# Minibinder swaps against an archaeal DUF123 domain-containing protein

Target, a DUF123 domain-containing protein from Archaea: MERGTYILILRVTKSRRVNVGSLGYVTLTPGYYFYVGSGKRGVNHRIRRHFARKKKPHWHIDYVTTASDVYPIGYLYVPLFVEEDLARCLSRNLSFLKGFGCSDSRAPSHMFYSDDLKRGLSAIKEALTTVVRKSLSRGETYAN

Starting binder: MKKVKTIDGKELELTEDIDLDDGEIALVEAEDGSLVFIKSYNGKKYVADASDDSFDLEEFVFKPL

Here is the predicted structure of the unmutated complex.
């Protein structure tokens, strides 16, 4: 997994107010968060970084993954560059942290929330399959 | 690994060879146009058709198969 899009799955066990750098304070609600990210190099290293508990924050996500009561519990990978399309699709169907991870994106957020894991992942599945089919129908190639 | 069999026994060929470490999950296209989730767990690959009515992504990600 070097190139493409990924979704990081987080469990939040207690309400936390977290200072997310330039975004300011964000309240994390107990439940599940789904972070949409991508990489042109080293997607597997980025995912491993998200699972590290001690790191110097660089991205908005780093402030969240190092917070107390926040646990990376899994991820999904797609070998296509569909991050923005996926984030825009998810923003229609899930609650989200406004402005999170959006420095170069027209999506309203790249961080999505559900209080129920099964419902959250059902929405993720539907969005992923829609966006991937659309990307492939346009002749886009896998990011190998 | 291009030739795979789904949990319910359907044989498929992936359009791309994909290398997954243990615990990794990906969504890819098969040669027949199907989208499939692939999971590596305990040295084995598990494949599910994303459009299968009985498919549950939460169970696929978090539960043993």
């Amino acid at each position: 997994m070097e190139r493409g899009t990924y979704i990081l799955i987080l469990r939040v066990t207690k309400s936390r107010r977290v200072n997310v750098g330039s975004l300011g304070y964000v309240t994390l609600t107990p439940g599940y968060y789904f972070y949409v990210g991508s990489g042109k190099r080293g997607v597997n290293h980025r995912i491993r970084r998200h699972f590290a508990r001690k790191k110097k924050p660089h991205w908005h996500i780093d402030y969240v993954t190092t917070a107390s009561d926040v646990y990376p519990i899994g991820y999904l990978y797609v070998p296509l560059f569909v991050e923005e399309d996926l984030a825009r699709c998810l923003s229609r169907n899930l609650s989200f942290l406004k402005g999170f991870g959006c420095s170069d994106s027209r999506a309203p957020s790249h961080m999505f929330y559900s209080d129920d894991l099964k419902r959250g992942l059902s929405a993720i599945k539907e969005a992923l399959t829609t966006v991937v089919r659309k990307s492939l129908s346009r002749g886009e190639t896998y990011a190998n | 690994m291009k030739k795979v069999k789904t949990i319910d026994g359907k044989e498929l060929e992936l359009t791309e060879d994909i290398d997954l470490d243990d615990g990794e999950i990906a969504l890819v296209e098969a040669e027949d146009g199907s989208l499939v989730f692939i999971k590596s767990y305990n040295g084995k690959k598990y494949v599910a058709d994303a459009s299968d009515d009985s498919f549950d992504l939460e169970e696929f990600v978090f539960k043993p198969l």

All structures and binding outcomes here were predicted by computer, not measured.

## Leu35 to Phe, Glu58 to Asp, Phe62 to Glu, Pro64 to Glu

This mutant came out far behind in the prediction, compared with the template (the best design so far, here the starting binder), and could not be placed reliably. Leu35 had rested against the target's Thr129, Val132 and Arg133. Glu58 had formed a salt bridge with target Lys118, and Phe62 had covered the target's hydrophobic Ile9, Ile73, Leu117 and Leu121. Pro64 had no stable contact. A charge on that hydrophobic patch was a plausible cost, but no single swap could be blamed.

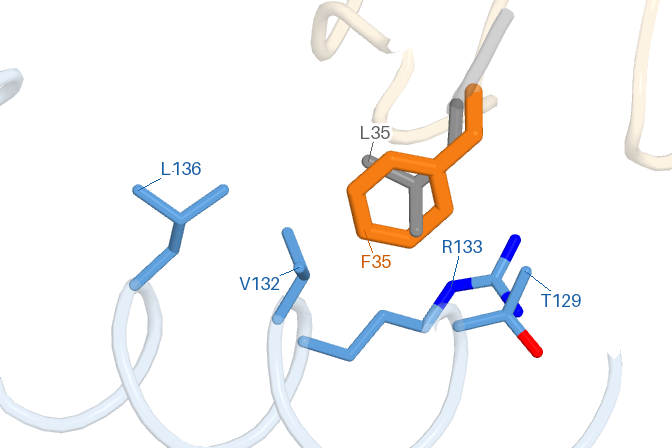
Leu35 to Phe, overlaid on the template's pose near target Thr129, Val132 and Arg133, with the old side chain gray, the new one orange and target residues blue. Only one of the repeated predictions is pictured each time, with dashes for its possible hydrogen bonds; the discussion ignores those that don't recur across predictions.

## Phe37 to Glu

The modelled interface deteriorated sharply with this swap, leaving no trustworthy pose. On the binder's fourth strand, Phe37 had lain against target Lys125 and Leu128. Glutamate could in principle pair with the lysine, so the result suggested that nonpolar cover mattered more here than charge pairing.

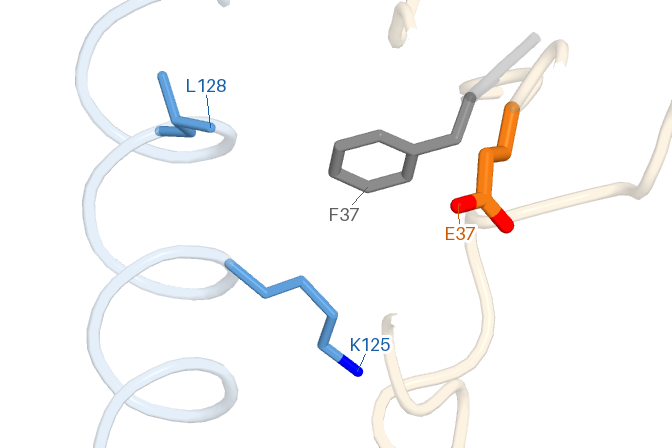
Phe37 to Glu, overlaid on the template's pose near target Lys125 and Leu128.

## Glu16 to Arg

Arginine at this loop position came out ahead in the prediction and entered the template. Both side chains leaned on target Tyr142, while the binder's Glu24 lost a contact with target Met1. Arginine's flat, positive end can suit an aromatic ring, though the contacts did not establish that as the reason.

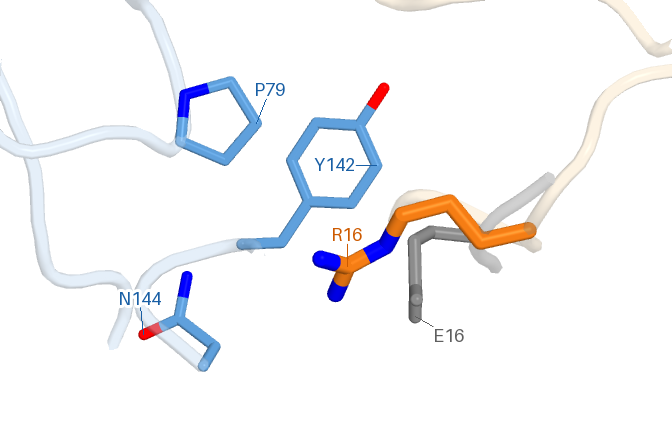
Glu16 to Arg, with target Pro79, Tyr142 and Asn144.

## Leu35 to Arg

This mutant fell far behind in the prediction, and its position on the target became uncertain. Leu35, on the fourth strand, had fitted against Thr129, Val132 and Arg133 of a target helix. The swap probably traded a snug hydrophobic contact for two positive charges close together.

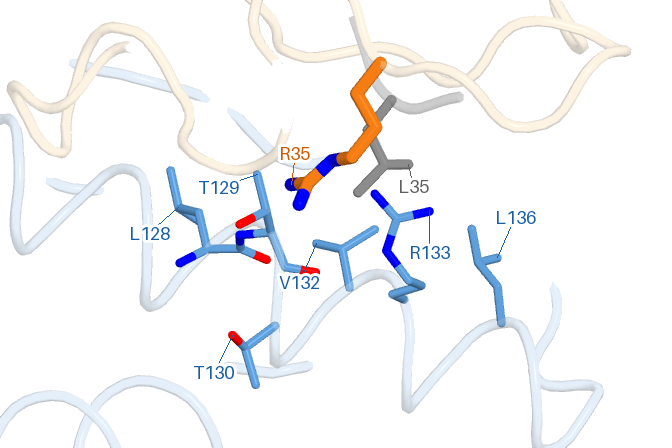
Leu35 to Arg, overlaid on the template's pose near target Thr129, Val132 and Arg133.

## Thr15 to Leu

The prediction stayed about level, and the template was kept. Thr15, in a loop, had only grazed target Tyr142, and leucine found no lasting partner. The binder's Leu27 and Leu57 lost contacts with target Thr129 and Leu76, respectively, at no evident cost.

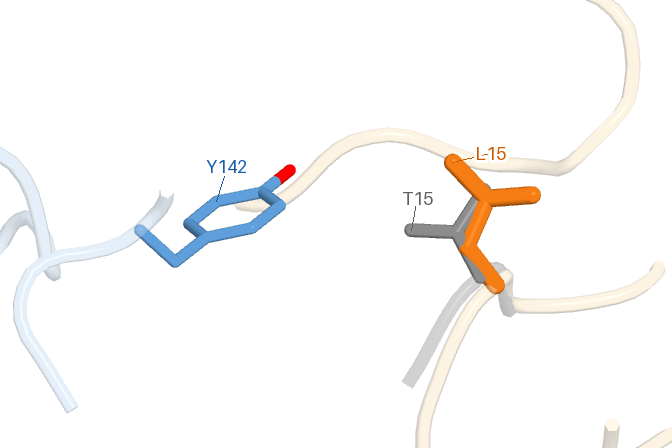
Thr15 to Leu, with target Tyr142.

## Ser51 to Asp

The modelled interface improved, and Asp51 was carried forward. The loop serine had made no consistent contact, whereas aspartate formed a salt bridge with target Arg133. The neighboring Ala50 also gained a backbone hydrogen bond to target Lys125. An acidic loop seemed to suit this basic stretch of target helix.

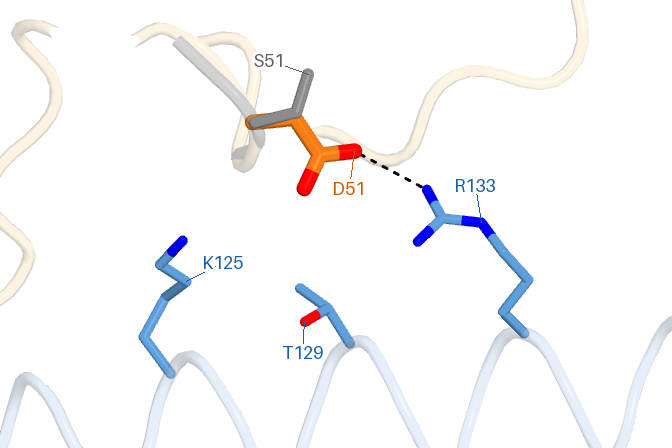
Ser51 to Asp, with target Lys125, Thr129 and Arg133.

## Asp56 to Gln

Glutamine came out behind in the prediction. Asp56, in the loop before the binder's helix, had formed a salt bridge with target Lys118, which the neutral amide merely brushed. The binder's Glu59 lost its bridge to that lysine too, so the cost probably lay in weakened charge pairing.

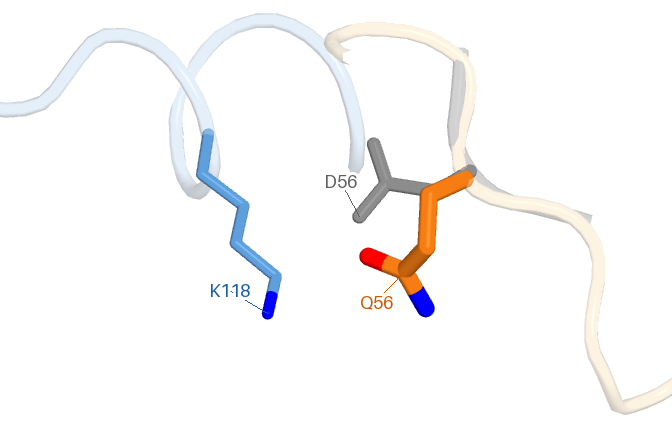
Asp56 to Gln, with target Lys118.

## Phe62 to Val

With valine in this helix position, the modelled interface deteriorated. The ring had spanned target Ile9, Ile73, Leu117 and Leu121, but valine only just reached Leu117. The binder's Val61 picked up contacts with Ile9 and Leu121, while Glu59 lost its bridge to target Lys118. Valine was apparently too small for the patch.

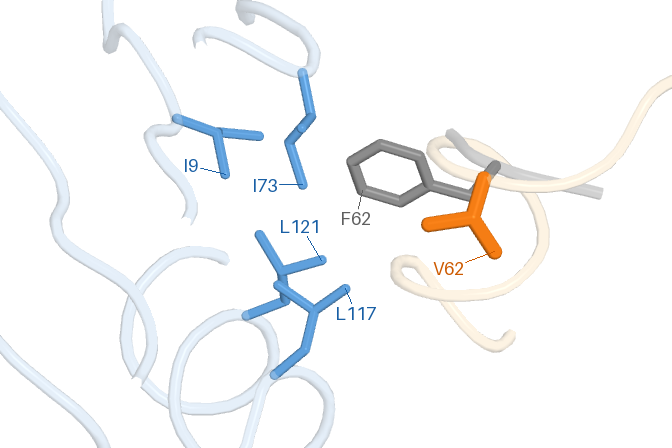
Phe62 to Val, with target Ile9, Ile73, Leu117 and Leu121.

## Val28 to Gly, Phe37 to Lys, Asp51 to Gln, Asp56 to Glu

Together these swaps came out far behind in the prediction, with no dependable placement. Val28 had touched target Pro79, Phe37 had covered target Lys125 and Leu128, and the aspartates had paired with target Arg133 and Lys118. The outcome echoed the earlier loss of Phe37, although any of the four might have contributed.

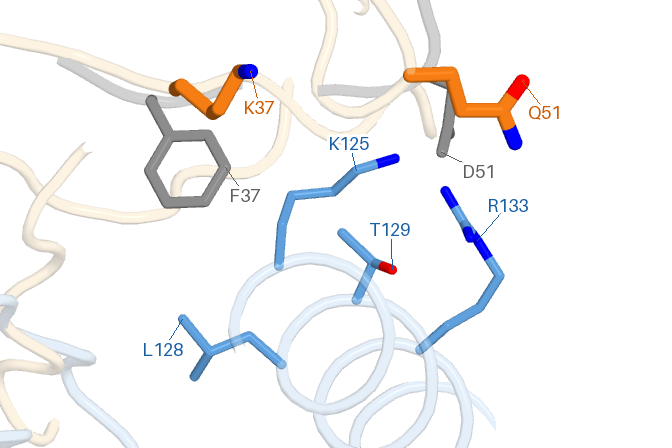
Asp51 to Gln and Phe37 to Lys, overlaid on the template's pose near target Lys125, Leu128 and Arg133.

## Ile7 to Lys, Glu29 to Val, Val61 to Met, Lys63 to Asn

This mutant came out ahead in the prediction and became the template, with all four swaps. On the third strand, Val29 kept glutamate's contact with target Leu136 and its backbone hydrogen bond to target Tyr142, and also nestled against that tyrosine. In the helix, Val61 had only skimmed target Leu76, whereas the longer Met61 reached Ile9, Leu76 and Leu121. The binder's Thr15 gained a hydrogen bond to Tyr142, while positions 7 and 63 stayed out of regular contact. Fuller hydrophobic packing was a likely explanation, but no swap was tested alone.

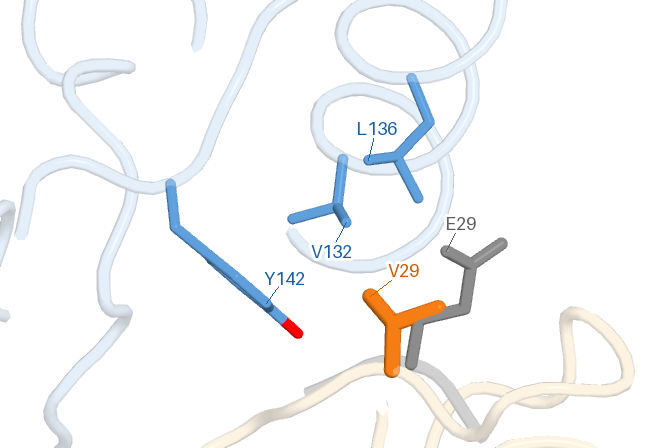
Glu29 to Val, with target Val132, Leu136 and Tyr142.

## Glu24 to Gln, Val29 to Thr, Ser54 to Asn, Glu58 to Ala

The modelled interface deteriorated under this combination. Ala58 still touched target Lys118 and Leu121, but lacked the salt bridge and the contact with target Leu117. Thr29 exchanged packing against target Leu136 and Tyr142 for another hydrogen bond to the tyrosine. Gln24 left target Met1 and hydrogen-bonded to target Asn44 and Tyr75, while position 54 remained unengaged. The binder's Arg16 shifted from target Asn144 toward Glu2 and Pro79. The new polar contacts apparently did not offset the losses.

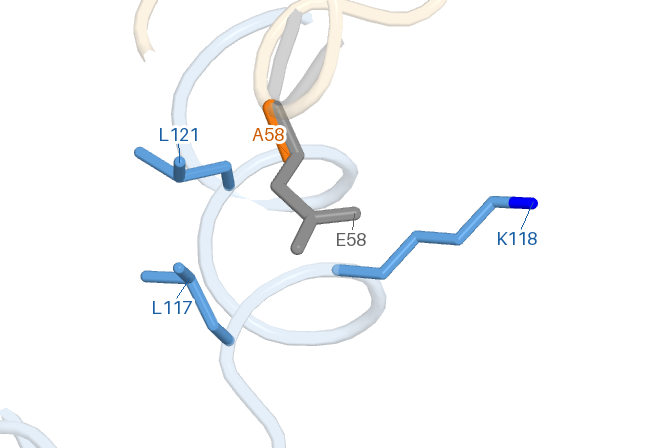
Glu58 to Ala, with target Leu117, Lys118 and Leu121.

## Glu24 to Pro

Proline on the third strand put the mutant far behind in the prediction. It kept glutamate's contact with target Tyr75 but not with Met1. The binder's Ala26 also lost target Tyr77, and Arg16 lost target Asn144. Proline restricts the backbone and may have distorted this strand, which paired with the target at Tyr77.

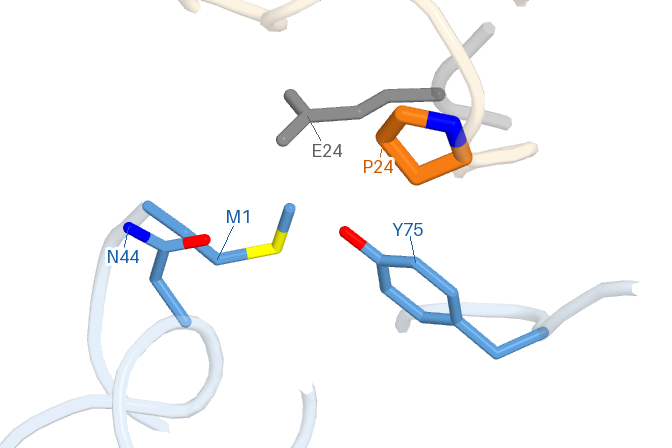
Glu24 to Pro, with target Met1, Asn44 and Tyr75.

## Leu12 to Phe

The modelled interface improved, and Phe12 joined the template. Neither residue at this second-strand position made a persistent target contact, so the contacts did not explain the gain. An effect on the binder's own fold was possible.

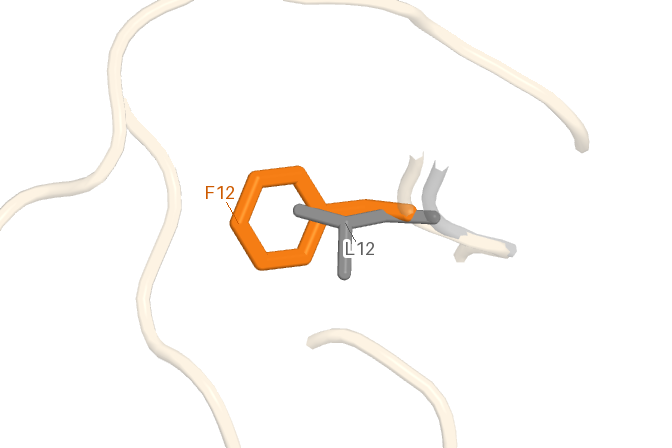
Leu12 to Phe, with no target residue close enough to be drawn.

## Val29 to Gln, Phe55 to Met, Asp56 to Glu, Phe62 to Ile

These swaps came out far behind in the prediction. Ile62 lost the ring's hold on the target's hydrophobic patch. Glu56 hardly met target Lys118, and the binder's Glu58 lost its bridge there too. Gln29 kept the backbone hydrogen bond to target Tyr142 but stopped packing against it. Met55 stayed on target Lys125 and gained a backbone hydrogen bond to it, as Ala50 lost one. Added packing along the third strand evidently did not compensate, though the individual costs could not be separated.

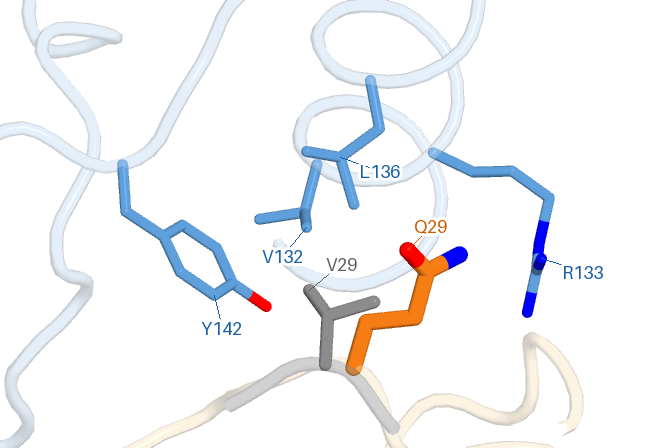
Val29 to Gln, with target Val132, Leu136 and Tyr142.

## Glu24 to Pro, with Phe12 present

On the updated template, proline came out behind in the prediction, less severely than before. It touched target Tyr75 instead of Met1. The binder's Ile25 gained a backbone hydrogen bond with Tyr75, but Ala26 again lost target Tyr77, consistent with a shifted strand.

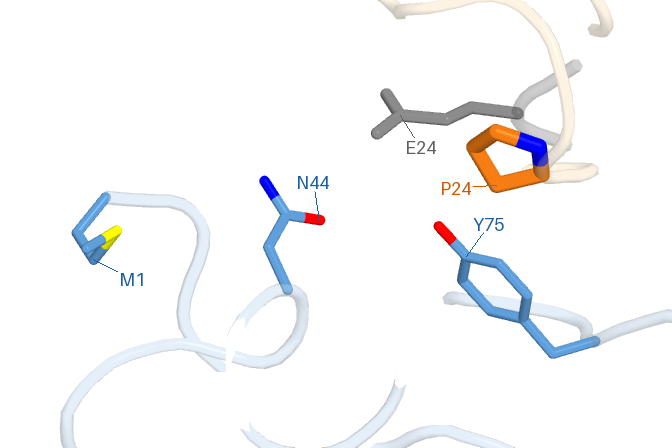
Glu24 to Pro, with target Met1, Asn44 and Tyr75.

## Asp19 to His, Phe55 to Asp, Leu57 to Ser, Phe62 to Tyr

The modelled interface deteriorated greatly, and no credible pose emerged. Asp19 had been only marginally in touch with target Met1. Phe55 had lain along target Lys125, and Leu57 against target Leu76, Leu121 and Lys125. Making both polar, while adding a hydroxyl to the ring at position 62, probably disrupted the hydrophobic face. Tyrosine's own effect remained unknown.

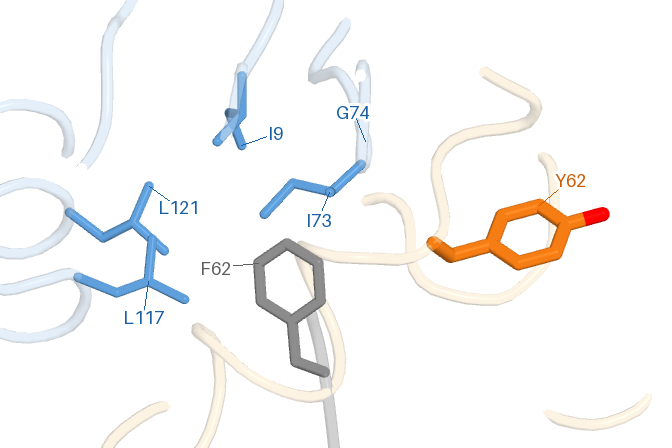
Phe62 to Tyr, overlaid on the template's pose near target Ile9, Ile73, Leu117 and Leu121.

## The resulting design and the target's preferences

The best design was the Leu12 to Phe mutant, which also carried Lys7, Arg16, Val29, Asp51, Met61 and Asn63. It came out far ahead of the starting binder in the prediction, with a confidently modelled interface.

Its sequence: MKKVKTKDGKEFELTRDIDLDDGEIALVVAEDGSLVFIKSYNGKKYVADADDDSFDLEEFMFNPL

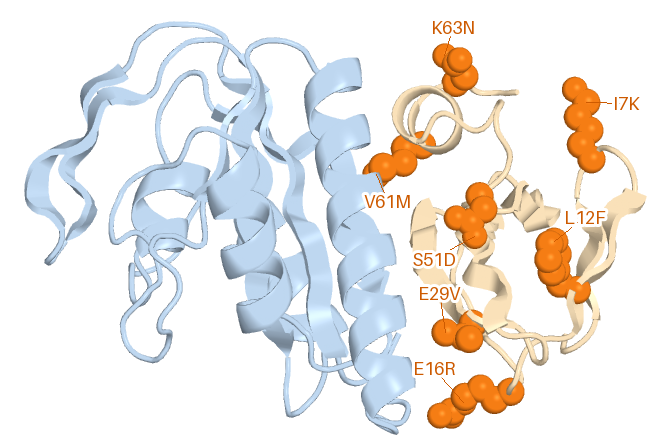
The whole complex, with the target pale blue, the binder pale orange and the side chains that differ from the start as orange spheres.

The predictions favored a binder strand paired with the target, with Ile25 and Leu27 making backbone hydrogen bonds to target Tyr77. They also favored hydrophobic side chains at Leu35 and Phe37, against the target helix running through Lys125 and Arg133, and a large one at Phe62, over target Ile9, Ile73, Leu117 and Leu121. Phe55, Leu57, Met61 and Val29 extended this nonpolar surface, though they were changed only in combinations.

Around that core, the predictions favored acids facing the target's basic residues: Asp51 for Arg133, and Asp56, supported by Glu58 and Glu59, for Lys118. Arginine was preferred to glutamate at binder position 16, and phenylalanine to leucine at 12, for less clear reasons. The swaps to avoid, by these predictions, were those that put a charge at 35 or 37, shrank the side chain at 62, neutralized 56 or placed proline at 24.